Mutating a minibinder against a TsaA-like protein

The surface this binder covers is made mostly of loops. It belongs to a TsaA-like domain-containing protein from Dethiosulfovibrio, and it offers a hydrophobic tryptophan and leucine alongside several positively charged side chains. The binder, a helical minibinder of 68 residues, meets it mainly through its first helix.

Target sequence: MRKKHEIEPLGVIKSPYKTKEEIPRQGHFKPEVEAVAVLDEKWREGMKGLELCDRLVFLFLFDRSEGAKLTANAHWLDGEKGVFATRSPNRPNGIGMTEVEVISVEGLEIRFRGPDMLDGTPLVDIKPVVDTGRSNG

Starting binder: QEFTAEDEYVLFDDIDQLEEALKRKLSPKKKANVAEQLQKIQNFFAKNEVPEEARERVAKLMKALEAQ

Predicted structure:
């Protein structure tokens, strides 16, 4: 039996999406839609340099998912997929990942484009985007 | 059977993954796998009501695959 670990969120996402039905379909960047990540004061020093980034990866919690499943229905493929072959929010540990475009970093707030999460979603981590360079195909 | 909100999410996730895969030239094995998936998706679309965005994106994927 593996030991559990605790994660402390960095802050919260404030987005225009109040319900799951309002969220754009997964994987499409919506450059006209803006949101704000608001970090807690204790993380302020970790924000140094984010204003120089054009794109970030946000890791967040699907804190309002319907619970973890190990499979998702894939009726269009006549079967099921294992949850790790999907980005379904109904997954173990509920970690979401979204690439966003940075508009501004002011105080404890990161204004960005491309939200795909509910208002009030806990933000867990932030990383800069790094391209692997395998897109010449 | 009703097309649930989760089903819609996973369908668009599959479409995203196929779009990502087709950003590069595929090996013959992967190309055959992608072709099989796209055919199954098209068969499903012929029998079911799905968002128009999904139909449009899959049609583009079919053309992109044929161009390889």

All structures and binding outcomes here are computer predictions, not measurements. Each design mutates the parent sequence, meaning the best binder so far.

Once tyrosine 9 to phenylalanine and isoleucine 41 to methionine are introduced, the binder is predicted to bind more tightly. Losing the hydroxyl at position 9 removes a hydrogen bond to the backbone of target Arg87, but the ring still rests against target Arg87, Ser88 and Pro89. Binder Met41 keeps isoleucine's contacts with target Trp76 and Leu77. Either mutation could be responsible, and both are carried forward.

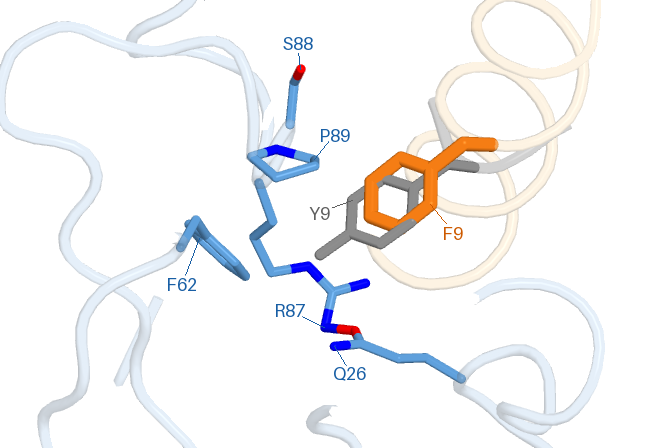
Tyrosine 9 to phenylalanine, with the old side chain gray, the new one orange, and target residues including Arg87, Ser88 and Pro89 blue. These views use one predicted model apiece and draw its polar contacts as dashes; a bond that most other predictions lack is treated as absent in the text.

Within the binder, changing glutamate 2 to proline and valine 10 to asparagine increases predicted affinity. Position 10 stays against target Trp76 but leaves target Ala72, while position 2 has no lasting contact either way. Binder Glu6 also loses its hydrogen bond to target Asn90. The contacts do not explain the gain. Both mutations join the parent sequence.

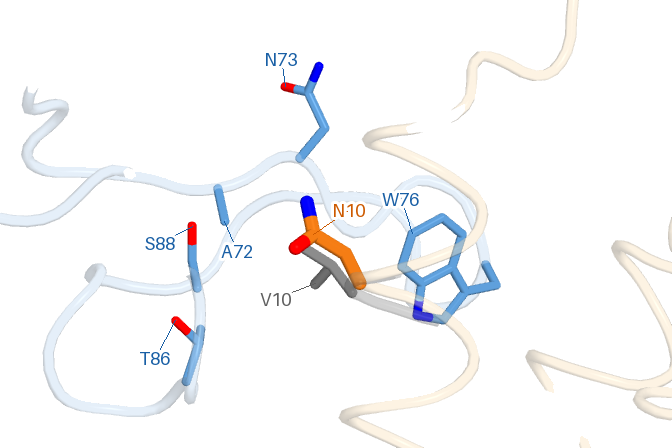
Valine 10 to asparagine, near target Ala72, Asn73 and Trp76.

The binder with leucine 11 to isoleucine and lysine 25 to arginine should bind less avidly than the parent sequence. Position 11 still touches target Trp76, and binder position 25 remains outside the interface. Isoleucine branches close to the backbone and may suit the first helix less well. Neither mutation is kept.

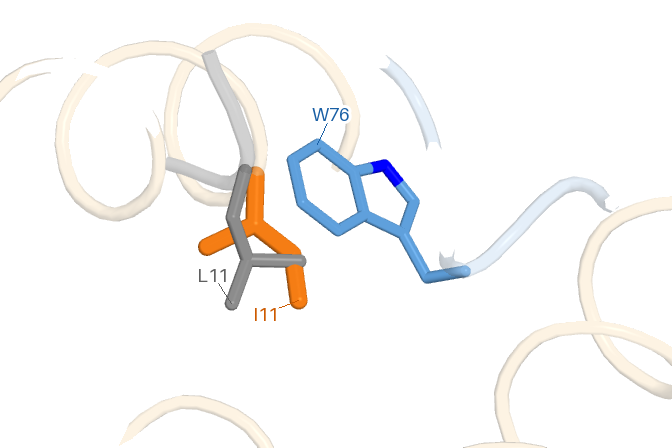
Leucine 11 to isoleucine, beside target Trp76.

The design with aspartate 14 to histidine and lysine 25 to proline behaves as a poorer binder in the model. Histidine keeps the hydrogen bond to target Trp76 but loses aspartate's salt bridge to target Lys81. It also settles against target Leu77, which binder Gln37 and Met41 leave. Lost charge pairing may matter, though the proline could disturb its loop without touching the target.

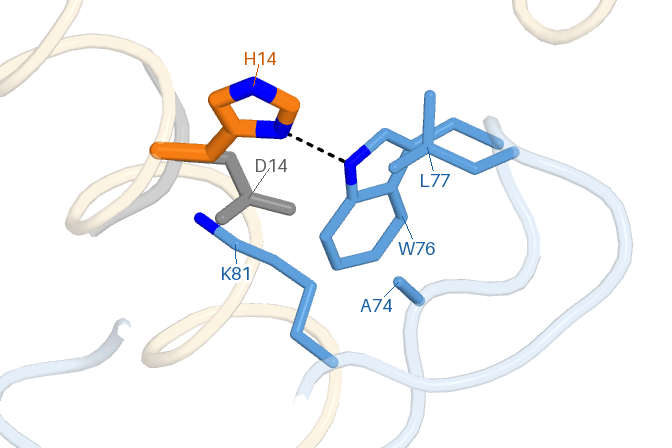
Aspartate 14 to histidine, near target Trp76, Leu77 and Lys81.

Compared with the parent sequence, the design with leucine 11 to isoleucine and glutamine 17 to glutamate ranks lower for predicted binding. Position 17 trades a hydrogen bond to the backbone of target Ala85 for a salt bridge with target Lys81. That may be a poor exchange, but the isoleucine, still against target Trp76, could also account for the decline.

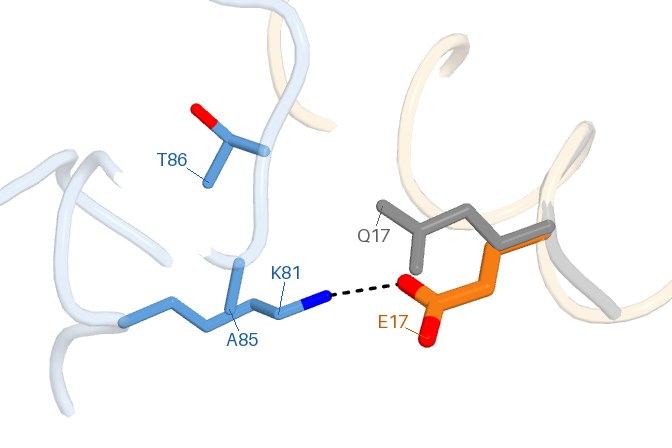
Glutamine 17 to glutamate, near target Lys81 and Ala85.

When glutamate 6 to histidine and glutamine 17 to leucine enter the parent sequence, predicted binding declines. Histidine replaces a like-charge approach to target Glu66 with a hydrogen bond, but gives up the salt bridge to target Lys69. Leucine's side chain cannot hydrogen-bond to target Ala85 and only grazes it. These losses plausibly outweigh the relief from repulsion.

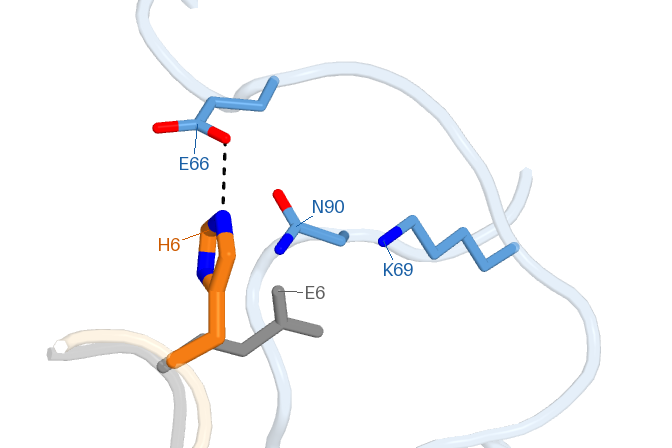
Glutamate 6 to histidine, near target Glu66, Lys69 and Asn90.

Once glutamate 6 to arginine and phenylalanine 9 to leucine are introduced, the binder is expected to be weaker. Arginine lies against target Pro89 instead of pairing with target Lys69. Leucine contacts target Arg25, abandoning the Arg87 to Pro89 stretch that the ring covered. Both the charge reversal and the missing flat aromatic face may contribute.

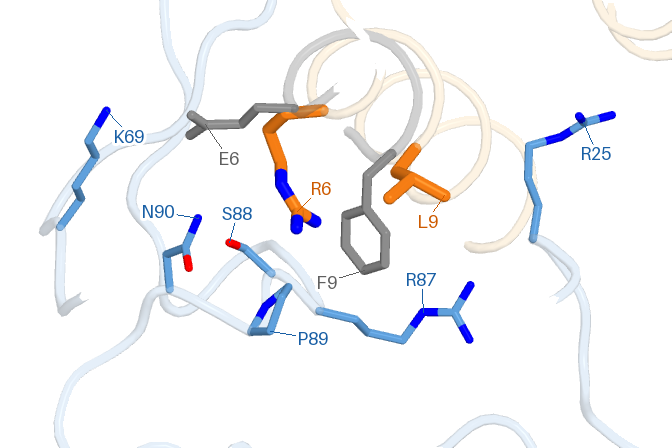
Glutamate 6 to arginine and phenylalanine 9 to leucine, near target Arg25, Lys69, Arg87 and Pro89.

Within the binder, changing aspartate 7 to tryptophan and arginine 24 to histidine sharply decreases predicted affinity. The new tryptophan reaches target His75 as well as Trp76, while position 24 makes no lasting contact. Binder Met41 loses its backbone hydrogen bond with target Trp76 and its contact with Leu77, suggesting that bulk at position 7 pries this loop from the second helix.

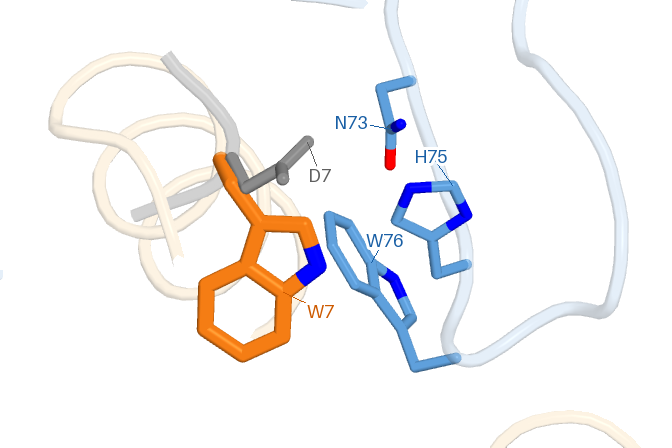
Aspartate 7 to tryptophan, near target Asn73, His75 and Trp76.

The binder with glutamate 6 to threonine and leucine 11 to glutamate should bind less avidly than the parent sequence. Threonine loses the salt bridge to target Lys69, while the new glutamate stays on target Trp76 and adds hydrogen bonding to His75. The binder shifts, and its Phe9 leaves target Arg87 and Pro89. The new bonds apparently do not repay this rearrangement.

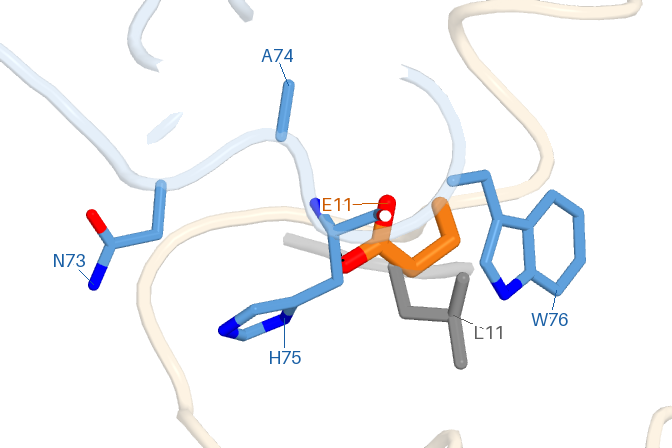
Leucine 11 to glutamate, near target His75 and Trp76.

The design with phenylalanine 12 to glutamine and lysine 25 to threonine is modelled as a compromised binder. Position 12 still touches target Arg25, which loses a salt bridge with binder Glu8 and gains one with binder Asp16. The threonine has no stable contact. A phenyl ring may cover arginine's flat, charged end better than an amide does.

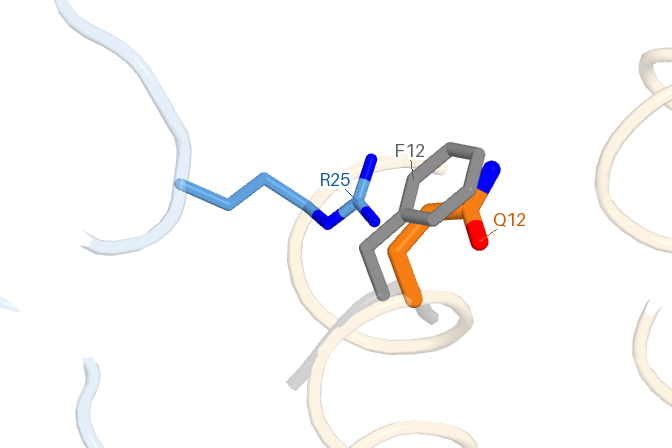
Phenylalanine 12 to glutamine, beside target Arg25.

Set against the parent sequence, the design with phenylalanine 3 to leucine and arginine 57 to methionine ranks higher for predicted binding. Position 3 lets go of target Trp76, and binder Asp7 gains a hydrogen bond to target Asn73. Position 57, in the third helix, brushes target Phe29 instead of Gln26. The new bond may help, as may shedding positive charge near a basic surface. Both mutations are carried forward.

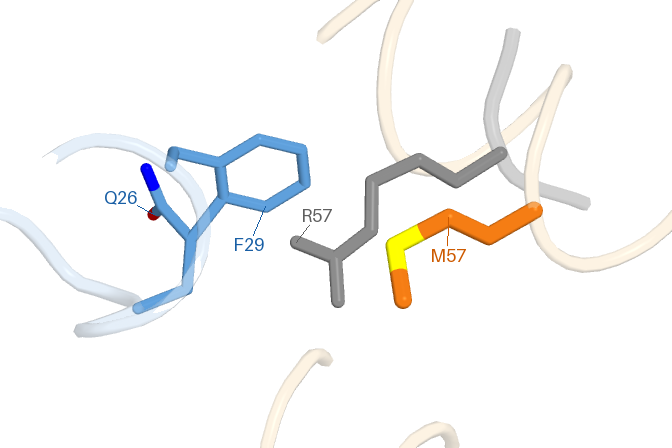
Arginine 57 to methionine, near target Gln26 and Phe29.

When phenylalanine 44 to tyrosine and glutamate 52 to glutamine are introduced, predicted binding holds about steady. Either ring lies against target His75 and Trp76, so the hydroxyl seems to add little, and position 52 stays out of the interface. The parent sequence is unchanged.

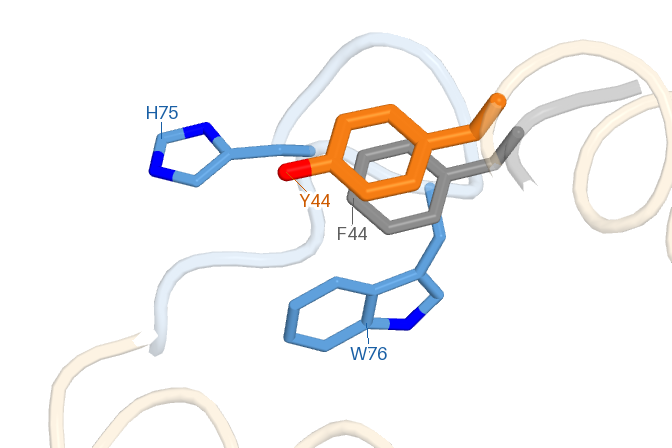
Phenylalanine 44 to tyrosine, beside target His75 and Trp76.

Once phenylalanine 12 to histidine and methionine 41 to alanine are introduced, the binder is predicted to become far weaker. Alanine preserves the backbone hydrogen bond with target Trp76 but no longer packs against Trp76 or Leu77, probably leaving a gap. Histidine still meets target Arg25, though its more polar ring may share the blame.

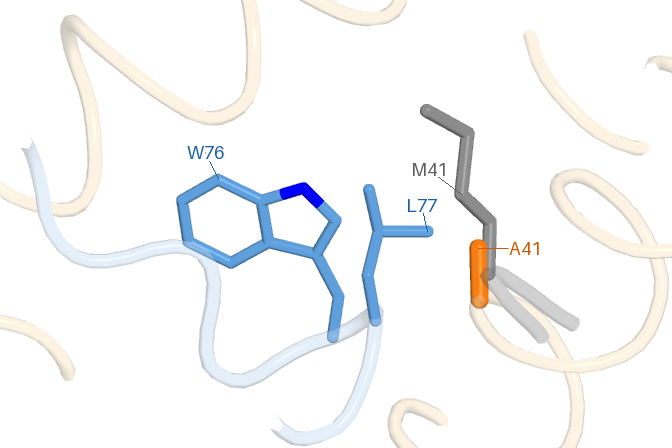
Methionine 41 to alanine, beside target Trp76 and Leu77.

Within the binder, changing aspartate 7 to leucine and glutamate 53 to methionine greatly decreases computed affinity. Leucine replaces the hydrogen bond to target Asn73 with packing, and methionine touches target Gly27 instead of pairing with target Arg25. As with tryptophan at position 7, binder Met41 loses its backbone bond and its contact with target Leu77, again suggesting crowding.

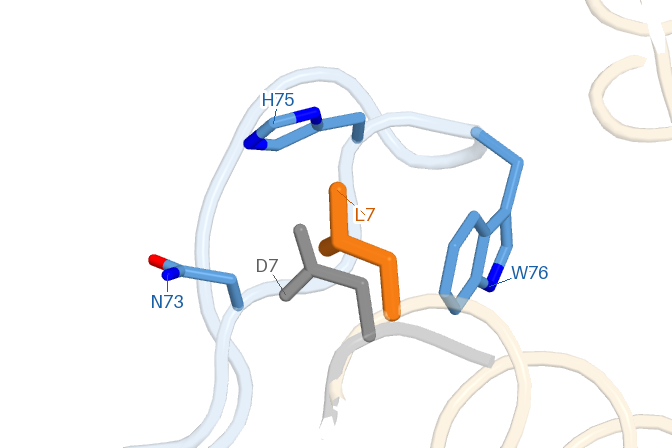
Aspartate 7 to leucine, near target Asn73, His75 and Trp76.

The binder with phenylalanine 12 to tryptophan and lysine 40 to arginine should bind less avidly than the parent sequence. Arginine stays against target Leu77, adding a hydrogen bond to its backbone and a salt bridge to target Asp78. Tryptophan remains on target Arg25, while binder Phe9 loses touch with target Ser88. The larger ring may unsettle its neighbour, but the contacts give no clear explanation.

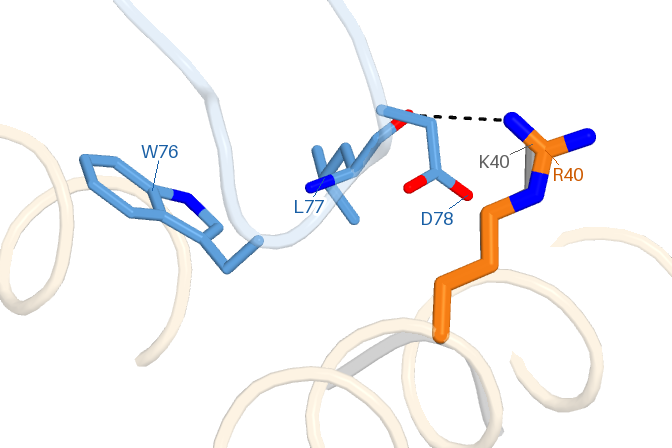
Lysine 40 to arginine, near target Leu77 and Asp78.

The design with glutamine 37 to aspartate and methionine 57 to phenylalanine is modelled as roughly equivalent to the parent sequence. Position 37 keeps its contact with target Leu77, and position 57 goes from grazing target Phe29 to resting on Gln26. Both sites seem tolerant, though opposing effects could cancel. Neither mutation is kept.

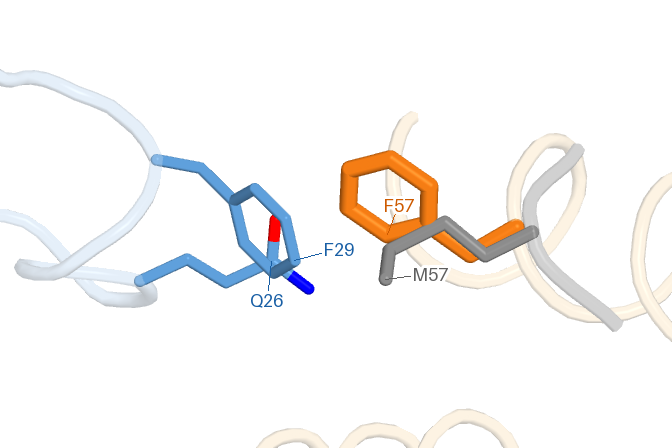
Methionine 57 to phenylalanine, near target Gln26 and Phe29.

Compared with the parent sequence, the design with leucine 11 to isoleucine and glutamine 17 to arginine ranks far lower for predicted binding. Isoleucine again touches target Trp76. Arginine loses the bond to target Ala85 and brings positive charge close to target Lys81. The other designs with this isoleucine decline less, so repulsion is a likely added cost.

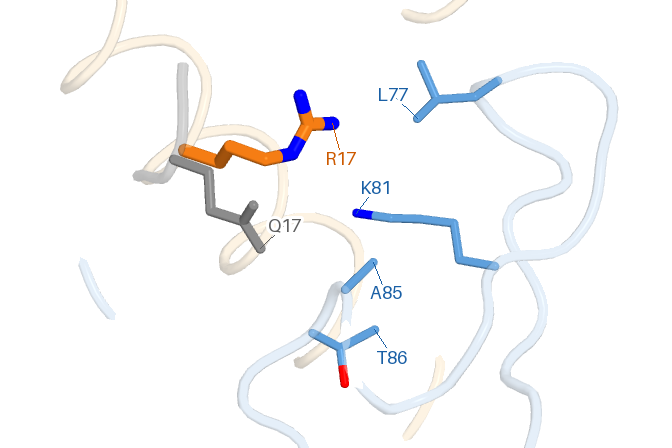
Glutamine 17 to arginine, near target Lys81 and Ala85.

The best design combines glutamate 2 to proline, phenylalanine 3 to leucine, tyrosine 9 to phenylalanine, valine 10 to asparagine, isoleucine 41 to methionine and arginine 57 to methionine. Its predicted binding is far better than the starting binder's, and its interface is confidently modelled.

Final binder: QPLTAEDEFNLFDDIDQLEEALKRKLSPKKKANVAEQLQKMQNFFAKNEVPEEAREMVAKLMKALEAQ

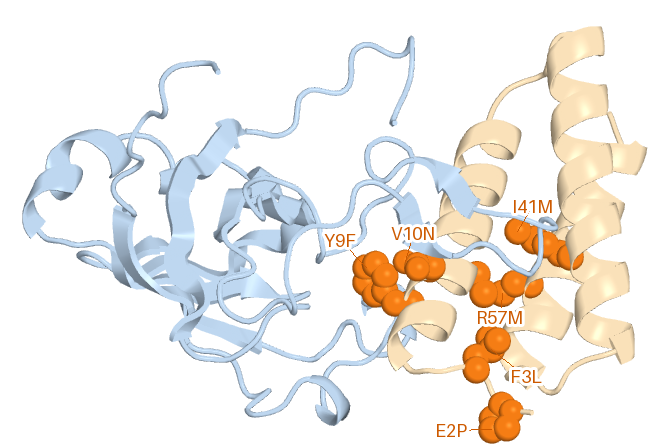
The final complex, with the target pale blue, the binder pale orange, and side chains that differ from the start as orange spheres.

The predictions favor a binder that surrounds target Trp76 without crowding it. That means a small, polar Asp7, with Asn10 and Leu11 nearby, a long hydrophobic side chain at 41 and an aromatic ring at 44. They also favor phenylalanine at 9, over target Arg87 to Pro89, and at 12, against target Arg25.

Around this packing, the favored binder answers positive charge with acids: its Glu6 pairs with target Lys69, Asp14 with target Lys81, Glu53 with target Arg25, and the unvaried Asp13 and Asp16 with target Arg87. Its neutral Gln17 bonds to the target backbone. Because mutations come in pairs, individual preferences remain inferences, but the predictions argue against bulk at 7, isoleucine at 11, positive charge at 17, a short side chain at 41, and giving up an established salt bridge for new contacts.